User: The target is phosphoesterase HXTX from Natranaerobiales, possibly just one domain of it: MSMENKLFLVAIPRGRLLSVASSIQRKLNEIFDIYDEKLPPLHVTIDHLTINNQDEYDKAVQIIENICHSKPPFNLQVNGFSFFGPPHKSINLYVEKTTQLQDLSLEIHEALEQEGLSSRPIYNEWEYHISLINTTFALREWSETEFTKAKELVKEWNVNMSCKVEWLELWKPKFQPHLEIEEFFTLGKGEN

The starting nanobody, numbered sequentially along its chain: QVQLVESGGGLVQPGGSLRLSCAASRSIFTFFSTGWYRQAPGKERESVASHNPRGITNYADSVKGRFTISRDNAKNTVYLQMNSLKPEDTAVYYCTTYGEGGQVASWGQGTQVTVSS

Expert: Every structure and binding outcome here is computed, and none is measured.

User: Binder Phe29, in CDR1, has no steady contact with the target. If we introduce Phe29Leu, should we expect an improvement?

Expert: No, expect no meaningful change, so the starting design remains the template. Leu29 makes no steady contact either. Nearby, binder Thr30 gains target Thr50 and Phe32 gains target Phe8 and His48, while Phe31 loses target Lys6.

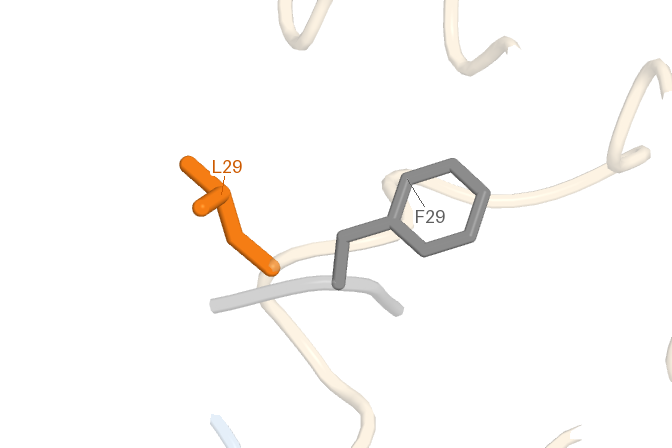
Phe29Leu, with the old binder laid onto the new pose and no target residue near enough to draw; close-ups show old side chains gray, new ones orange and target residues blue. Each close-up shows one of several predicted models, with close polar atoms joined by dashes; the text follows the consensus of the predictions, so the two can differ.

User: Ser33 in CDR1 hydrogen-bonds to target His88. In CDR2, Ser50 rests on target Pro87, and Arg54 bonds to the target's Phe137 backbone and lies against Phe137, Leu139 and Phe175. What does Ser33Gly/Ser50Ile/Arg54Ser do to affinity?

Expert: It sharply reduces predicted affinity, leaving no reliable pose. Stripping away side chains that form hydrogen bonds is a plausible cause, but the swaps share the blame.

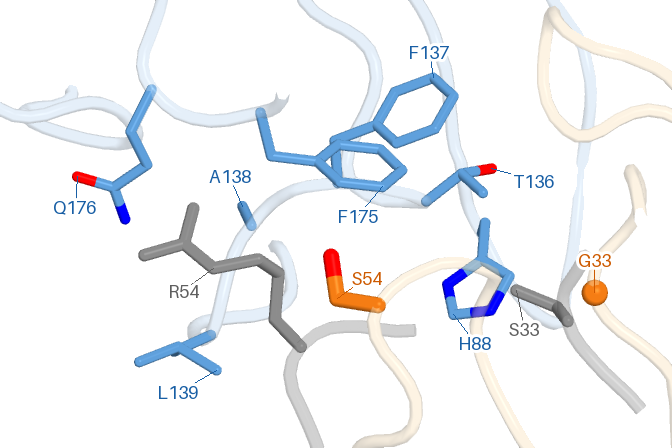
Arg54Ser and Ser33Gly near target His88, Phe137, Leu139 and Phe175.

User: Glu100 in CDR3 touches target Phe8 and His43 and hydrogen-bonds to His43 and Thr45. Briefly, how does Glu100Leu change binding?

Expert: It badly erodes predicted binding, and the binder's placement becomes uncertain. Leucine cannot accept hydrogen bonds, which this polar site probably requires.

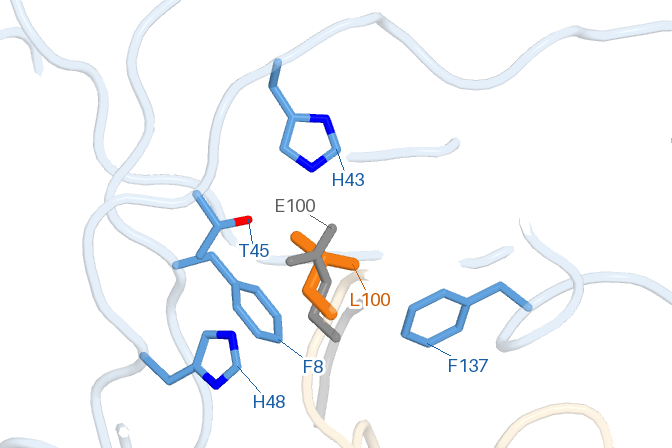
Glu100Leu beside target Phe8, His43, Thr45 and His48.

User: At that same site by target His43 and Thr45, should we expect Glu100Tyr to help?

Expert: No, expect a steep decline, again without a dependable pose. Tyrosine can hydrogen-bond, but its bulky, neutral ring seems a poor substitute for a carboxylate.

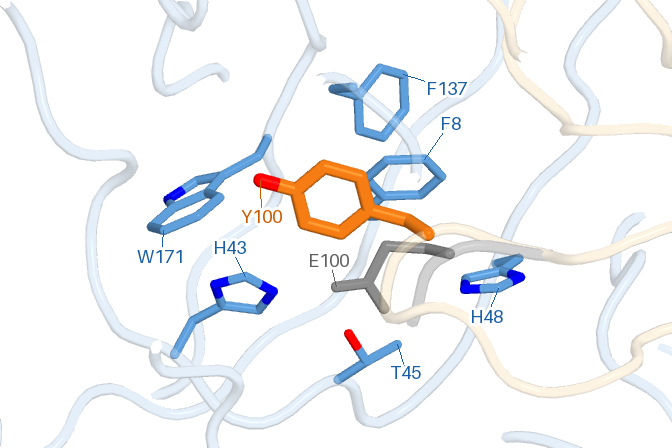
Glu100Tyr beside target Phe8, His43, Thr45 and His48.

User: Arg54 sits against target Phe137, Leu139 and Phe175. What does Arg54Gly alone do to affinity?

Expert: Predicted affinity falls greatly, and no convincing complex emerges. Glycine probably forfeits both the long side chain covering that hydrophobic patch and its bond to the target backbone.

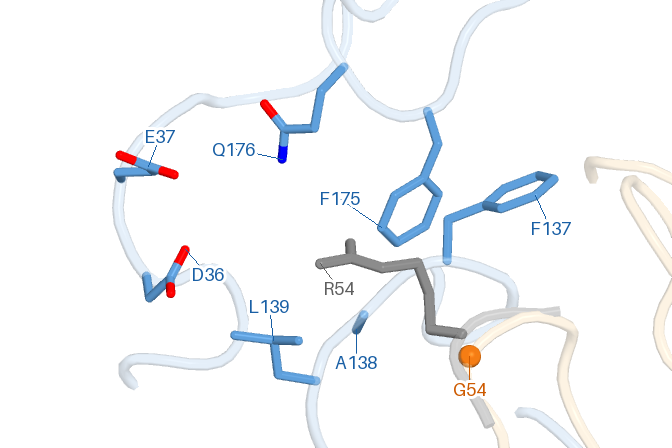
Arg54Gly near target Glu37, Phe137, Leu139 and Phe175.

User: Gly101 in CDR3 only grazes target Phe84, His129, Ser131, Asn134 and Thr136. How does Gly101Thr change binding?

Expert: It leaves predicted binding about as it is, so the template stays. Thr101 settles against target Phe84 and His129, while binder Glu100 adds contact with target Thr45 and a backbone hydrogen bond to Asn134. There appears to be room for a small side chain, though these contacts bring no clear gain.

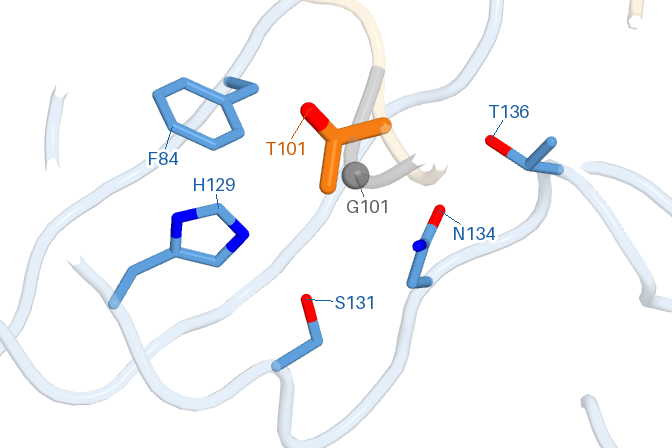
Gly101Thr among target Phe84, His129, Ser131, Asn134 and Thr136.

User: Phe31 in CDR1 leans on target Lys6. Asn52 in CDR2 bonds to the target backbone at Thr135, Thr136 and Ala138, and Val104 in CDR3 brushes target Pro121. Would Phe31Ile/Asn52Met/Val104Ile improve the binder?

Expert: No, expect a large decline, with no trustworthy pose. Methionine cannot reproduce asparagine's hydrogen bonds, but either isoleucine could also contribute.

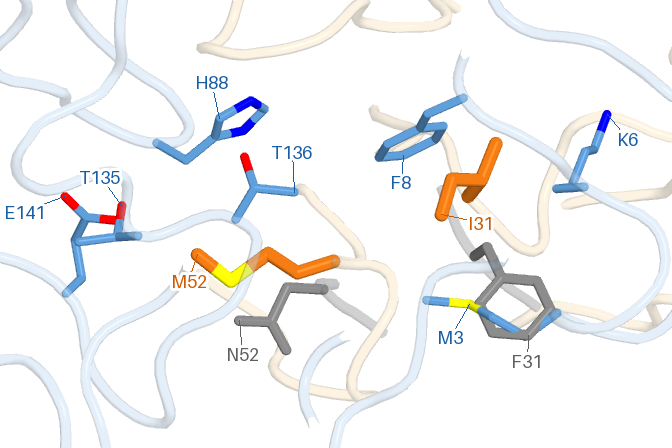
Asn52Met and Phe31Ile near target Lys6, Phe8, Thr135 and Thr136.

User: Thr30 in CDR1 hardly reaches target Met1. What does Thr30Trp do to affinity?

Expert: It reduces predicted affinity, and the pose becomes doubtful. Threonine's faint contact does not explain why.

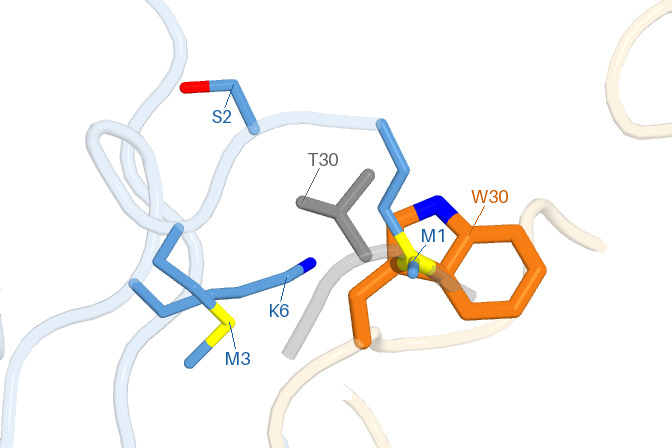
Thr30Trp near target Met1, Ser2, Met3 and Lys6.

User: Arg26 in CDR1 touches target Thr50, Tyr98 in CDR3 rests on target Pro87, and Gly101 skims target Phe84 and His129. How does Arg26Gln/Tyr98Phe/Gly101Leu change binding?

Expert: It severely erodes predicted binding, with no settled placement. Leucine may overfill the space at 101, but this variant cannot separate that from losing arginine's charge or tyrosine's hydroxyl.

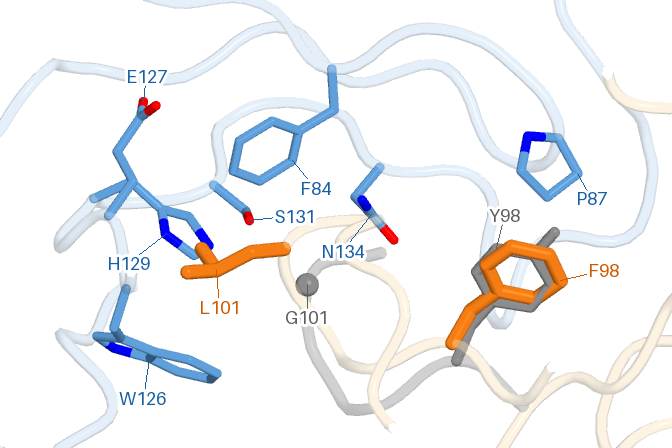
Gly101Leu and Tyr98Phe, with the variant laid onto the earlier design's pose, near target Phe84, Pro87 and His129.

User: Gly102 in CDR3 lightly touches target Asn134 and Thr136. Should we expect a gain from Gly102Leu?

Expert: No, expect a decline and an uncertain pose. The loop may need glycine's flexibility, or may lack room for leucine.

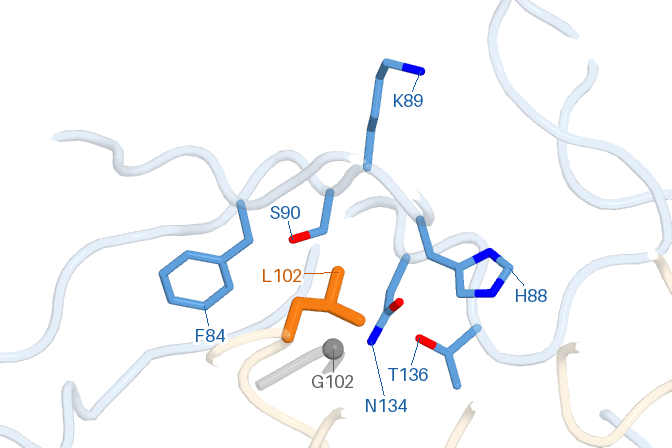
Gly102Leu near target Phe84, His88, Asn134 and Thr136.

User: Binder Ser50 lies against target Pro87. What does Ser50Gly do to affinity?

Expert: It raises predicted affinity, and this variant becomes the template. Gly50 scarcely meets Pro87, while binder Gln103 gains contact with target Glu127. Removing the side chain may let the target's Pro87 loop sit more comfortably, though the contacts alone do not establish that.

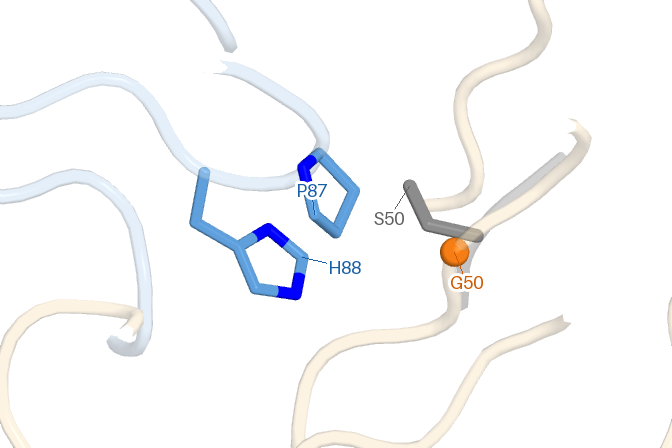
Ser50Gly beside target Pro87 and His88.

User: In this template, Thr30 has no steady partner, Glu100 bonds to target His43 and Thr45, and Gly101 lies loosely by target Phe84 and His129. How does Thr30Tyr/Glu100Leu/Gly101Ser change binding?

Expert: It greatly erodes predicted binding, leaving no credible pose. Glu100Leu is the likely cause, since it is so damaging alone, and it may mask whatever the other swaps do.

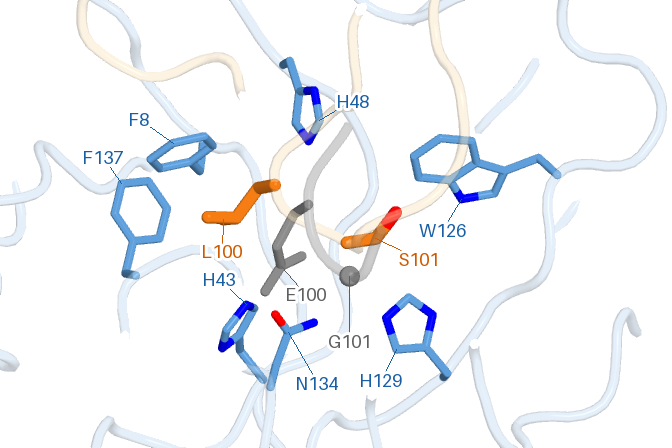
Glu100Leu and Gly101Ser near target Phe8, His43, His48 and His129.

User: Asn52 sits on target Thr136 and bonds to the backbone of Thr135, Thr136 and Ala138. If we introduce Asn52Lys, should the binder improve?

Expert: No, expect a major decline, without a reliable pose. Lysine's long, charged side chain probably fits poorly so close to the target backbone.

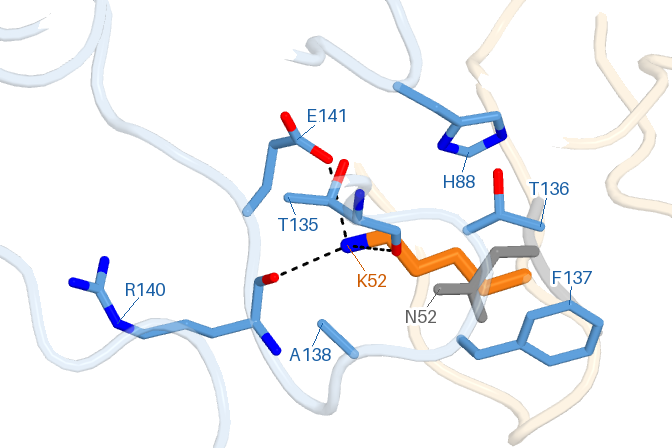
Asn52Lys near target Thr135, Thr136, Ala138 and Arg140.

User: Arg54 now forms a salt bridge with target Glu37, alongside its Phe137 backbone bond and contacts with Phe137, Leu139 and Phe175. What does Arg54Trp do to affinity?

Expert: It cuts predicted affinity sharply, and the complex is no longer well defined. Hydrophobic bulk seems insufficient, as tryptophan lacks arginine's flexible reach and charged, hydrogen-bonding tip.

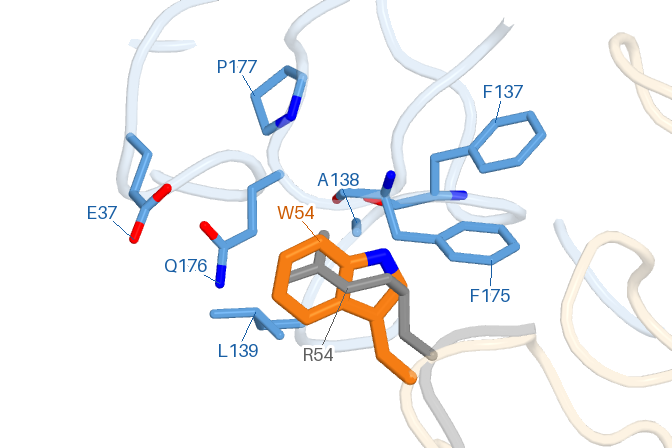
Arg54Trp near target Glu37, Phe137, Leu139 and Phe175.

User: Val104 makes only glancing contact with target Pro121. How does Val104Phe change binding?

Expert: It strongly erodes predicted binding. The ring does reach target Thr45, His48, Arg120, Pro121 and Trp126, but binder Ala105 loses Pro121 and Ser27 loses its backbone bond to target Glu4. The added bulk may wedge the binder out of position, so more contact need not mean a better fit.

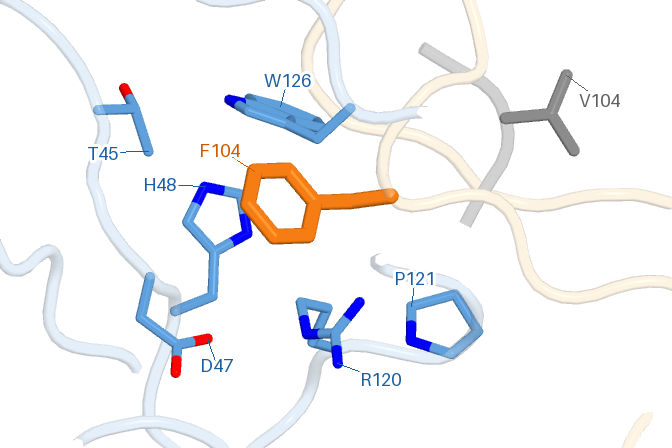
Val104Phe, with the old binder laid onto the new pose, among target Thr45, His48, Arg120, Pro121 and Trp126.

User: Gly101 just brushes target Phe84, Ser90, His129, Ser131 and Asn134. Should we expect Gly101Ser alone to help?

Expert: Yes, an improvement is expected, and it joins Ser50Gly in the template. Ser101 nestles against target His129 and hydrogen-bonds to it. Binder Ser33 trades its bond to target His88 for the Thr136 backbone, and the binder's Thr34 backbone picks up His88. The bonds from binder Asn52 to target Thr136 and from Ser27 to target Glu4 disappear. A small hydroxyl seems to suit His129; threonine, tried on the earlier template, touches it without that bond.

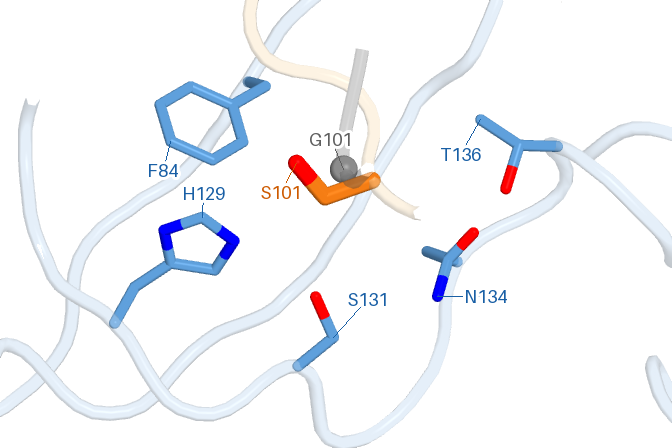
Gly101Ser among target Phe84, His129, Ser131, Asn134 and Thr136.

User: Glu100 now touches target Phe8, hydrogen-bonds to Thr45 and His48, and uses its backbone to bond to Asn134 and Thr136. What does Glu100Leu do to affinity here?

Expert: It greatly reduces predicted affinity. Leu100 lies against target Phe8, His43 and Phe137 but makes none of those bonds. Binder Ser33 and Asn52 revert to their earlier bonds, Thr34 lets go of target His88, and Arg26 regains target Thr50. Hydrophobic contact apparently cannot replace the polar anchor.

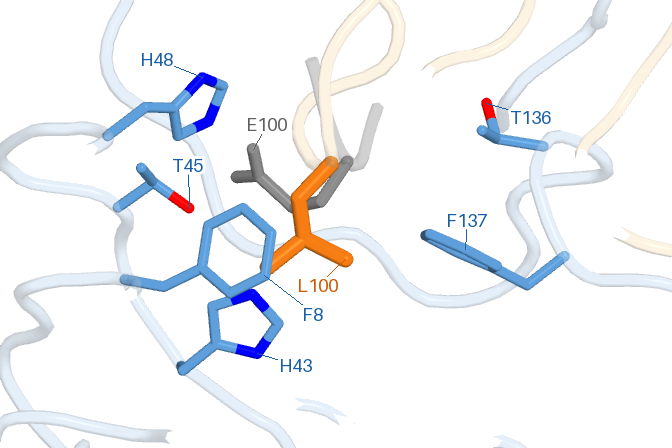
Glu100Leu near target Phe8, His43, Thr45, His48 and Phe137.

User: Thr30 grazes target Phe175. Asn52 rests on target Thr136 and bonds to the Thr135 and Ala138 backbone, and Gly99 in CDR3 skims target His48 and Thr136. How does Thr30Tyr/Asn52Thr/Gly99Asn change binding?

Expert: It boosts predicted binding, so all three swaps are kept. Asn99 lies against target Trp126, Thr52 only brushes target His88, Thr135 and Thr136, and Tyr30 has no steady partner. Binder Ser101 adds contact with target Phe84 and a backbone bond to Ser90, while Ser33 loses target Thr136 and Glu100 sits less snugly on target Thr45. A better seated CDR3 may explain the gain, but no swap can be credited individually. Asn52's hydrogen bonds are evidently dispensable in this combination.

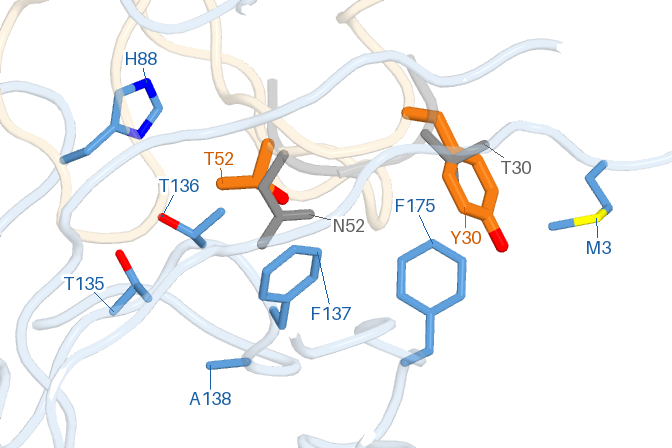
Asn52Thr and Thr30Tyr near target His88, Thr135, Thr136 and Phe175.

User: Which design is best overall?

Expert: That last variant, carrying Thr30Tyr/Ser50Gly/Asn52Thr/Gly99Asn/Gly101Ser. It is predicted to bind far better than the start, with a confidently modelled interface.

Its sequence: QVQLVESGGGLVQPGGSLRLSCAASRSIFYFFSTGWYRQAPGKERESVAGHTPRGITNYADSVKGRFTISRDNAKNTVYLQMNSLKPEDTAVYYCTTYNESGQVASWGQGTQVTVSS

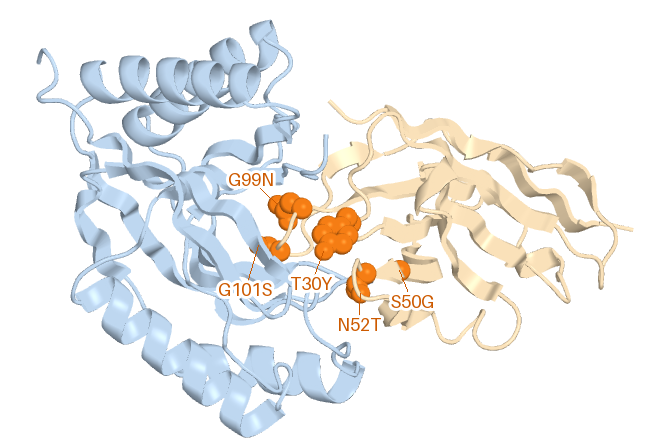
The whole final complex, with the target pale blue, the binder pale orange and side chains that differ from the start as orange spheres.

User: What does this target want from a binder?

Expert: The predictions favor a polar CDR3 anchor. Glu100 offers its carboxylate to target His43, Thr45 and His48, and Ser101 offers a small hydroxyl to target His129. Around them, binder Asn99 meets target Trp126 and Gln103 meets target Phe84.

In CDR2, they favor arginine at 54, lying across target Phe137 and Phe175, supported by binder Pro53 on target Thr136 and Phe137 and Ile56 on target Leu139. Binder Phe31 adds aromatic contact with target Lys6, Phe137 and Pro173. The target's Pro86 to His88 loop is held by binder Ser33, Thr34, Tyr37, Ser47, Asn58 and Tyr98, with glycine preferred at nearby position 50. Position 52 seems to need a compact polar residue, such as asparagine or threonine.

The predictions argue against leucine or tyrosine at 100, glycine or tryptophan at 54, lysine at 52, tryptophan at 30, and bulky additions at 102 or 104. They favor keeping the charged anchors and giving their neighbors small side chains that fit without crowding.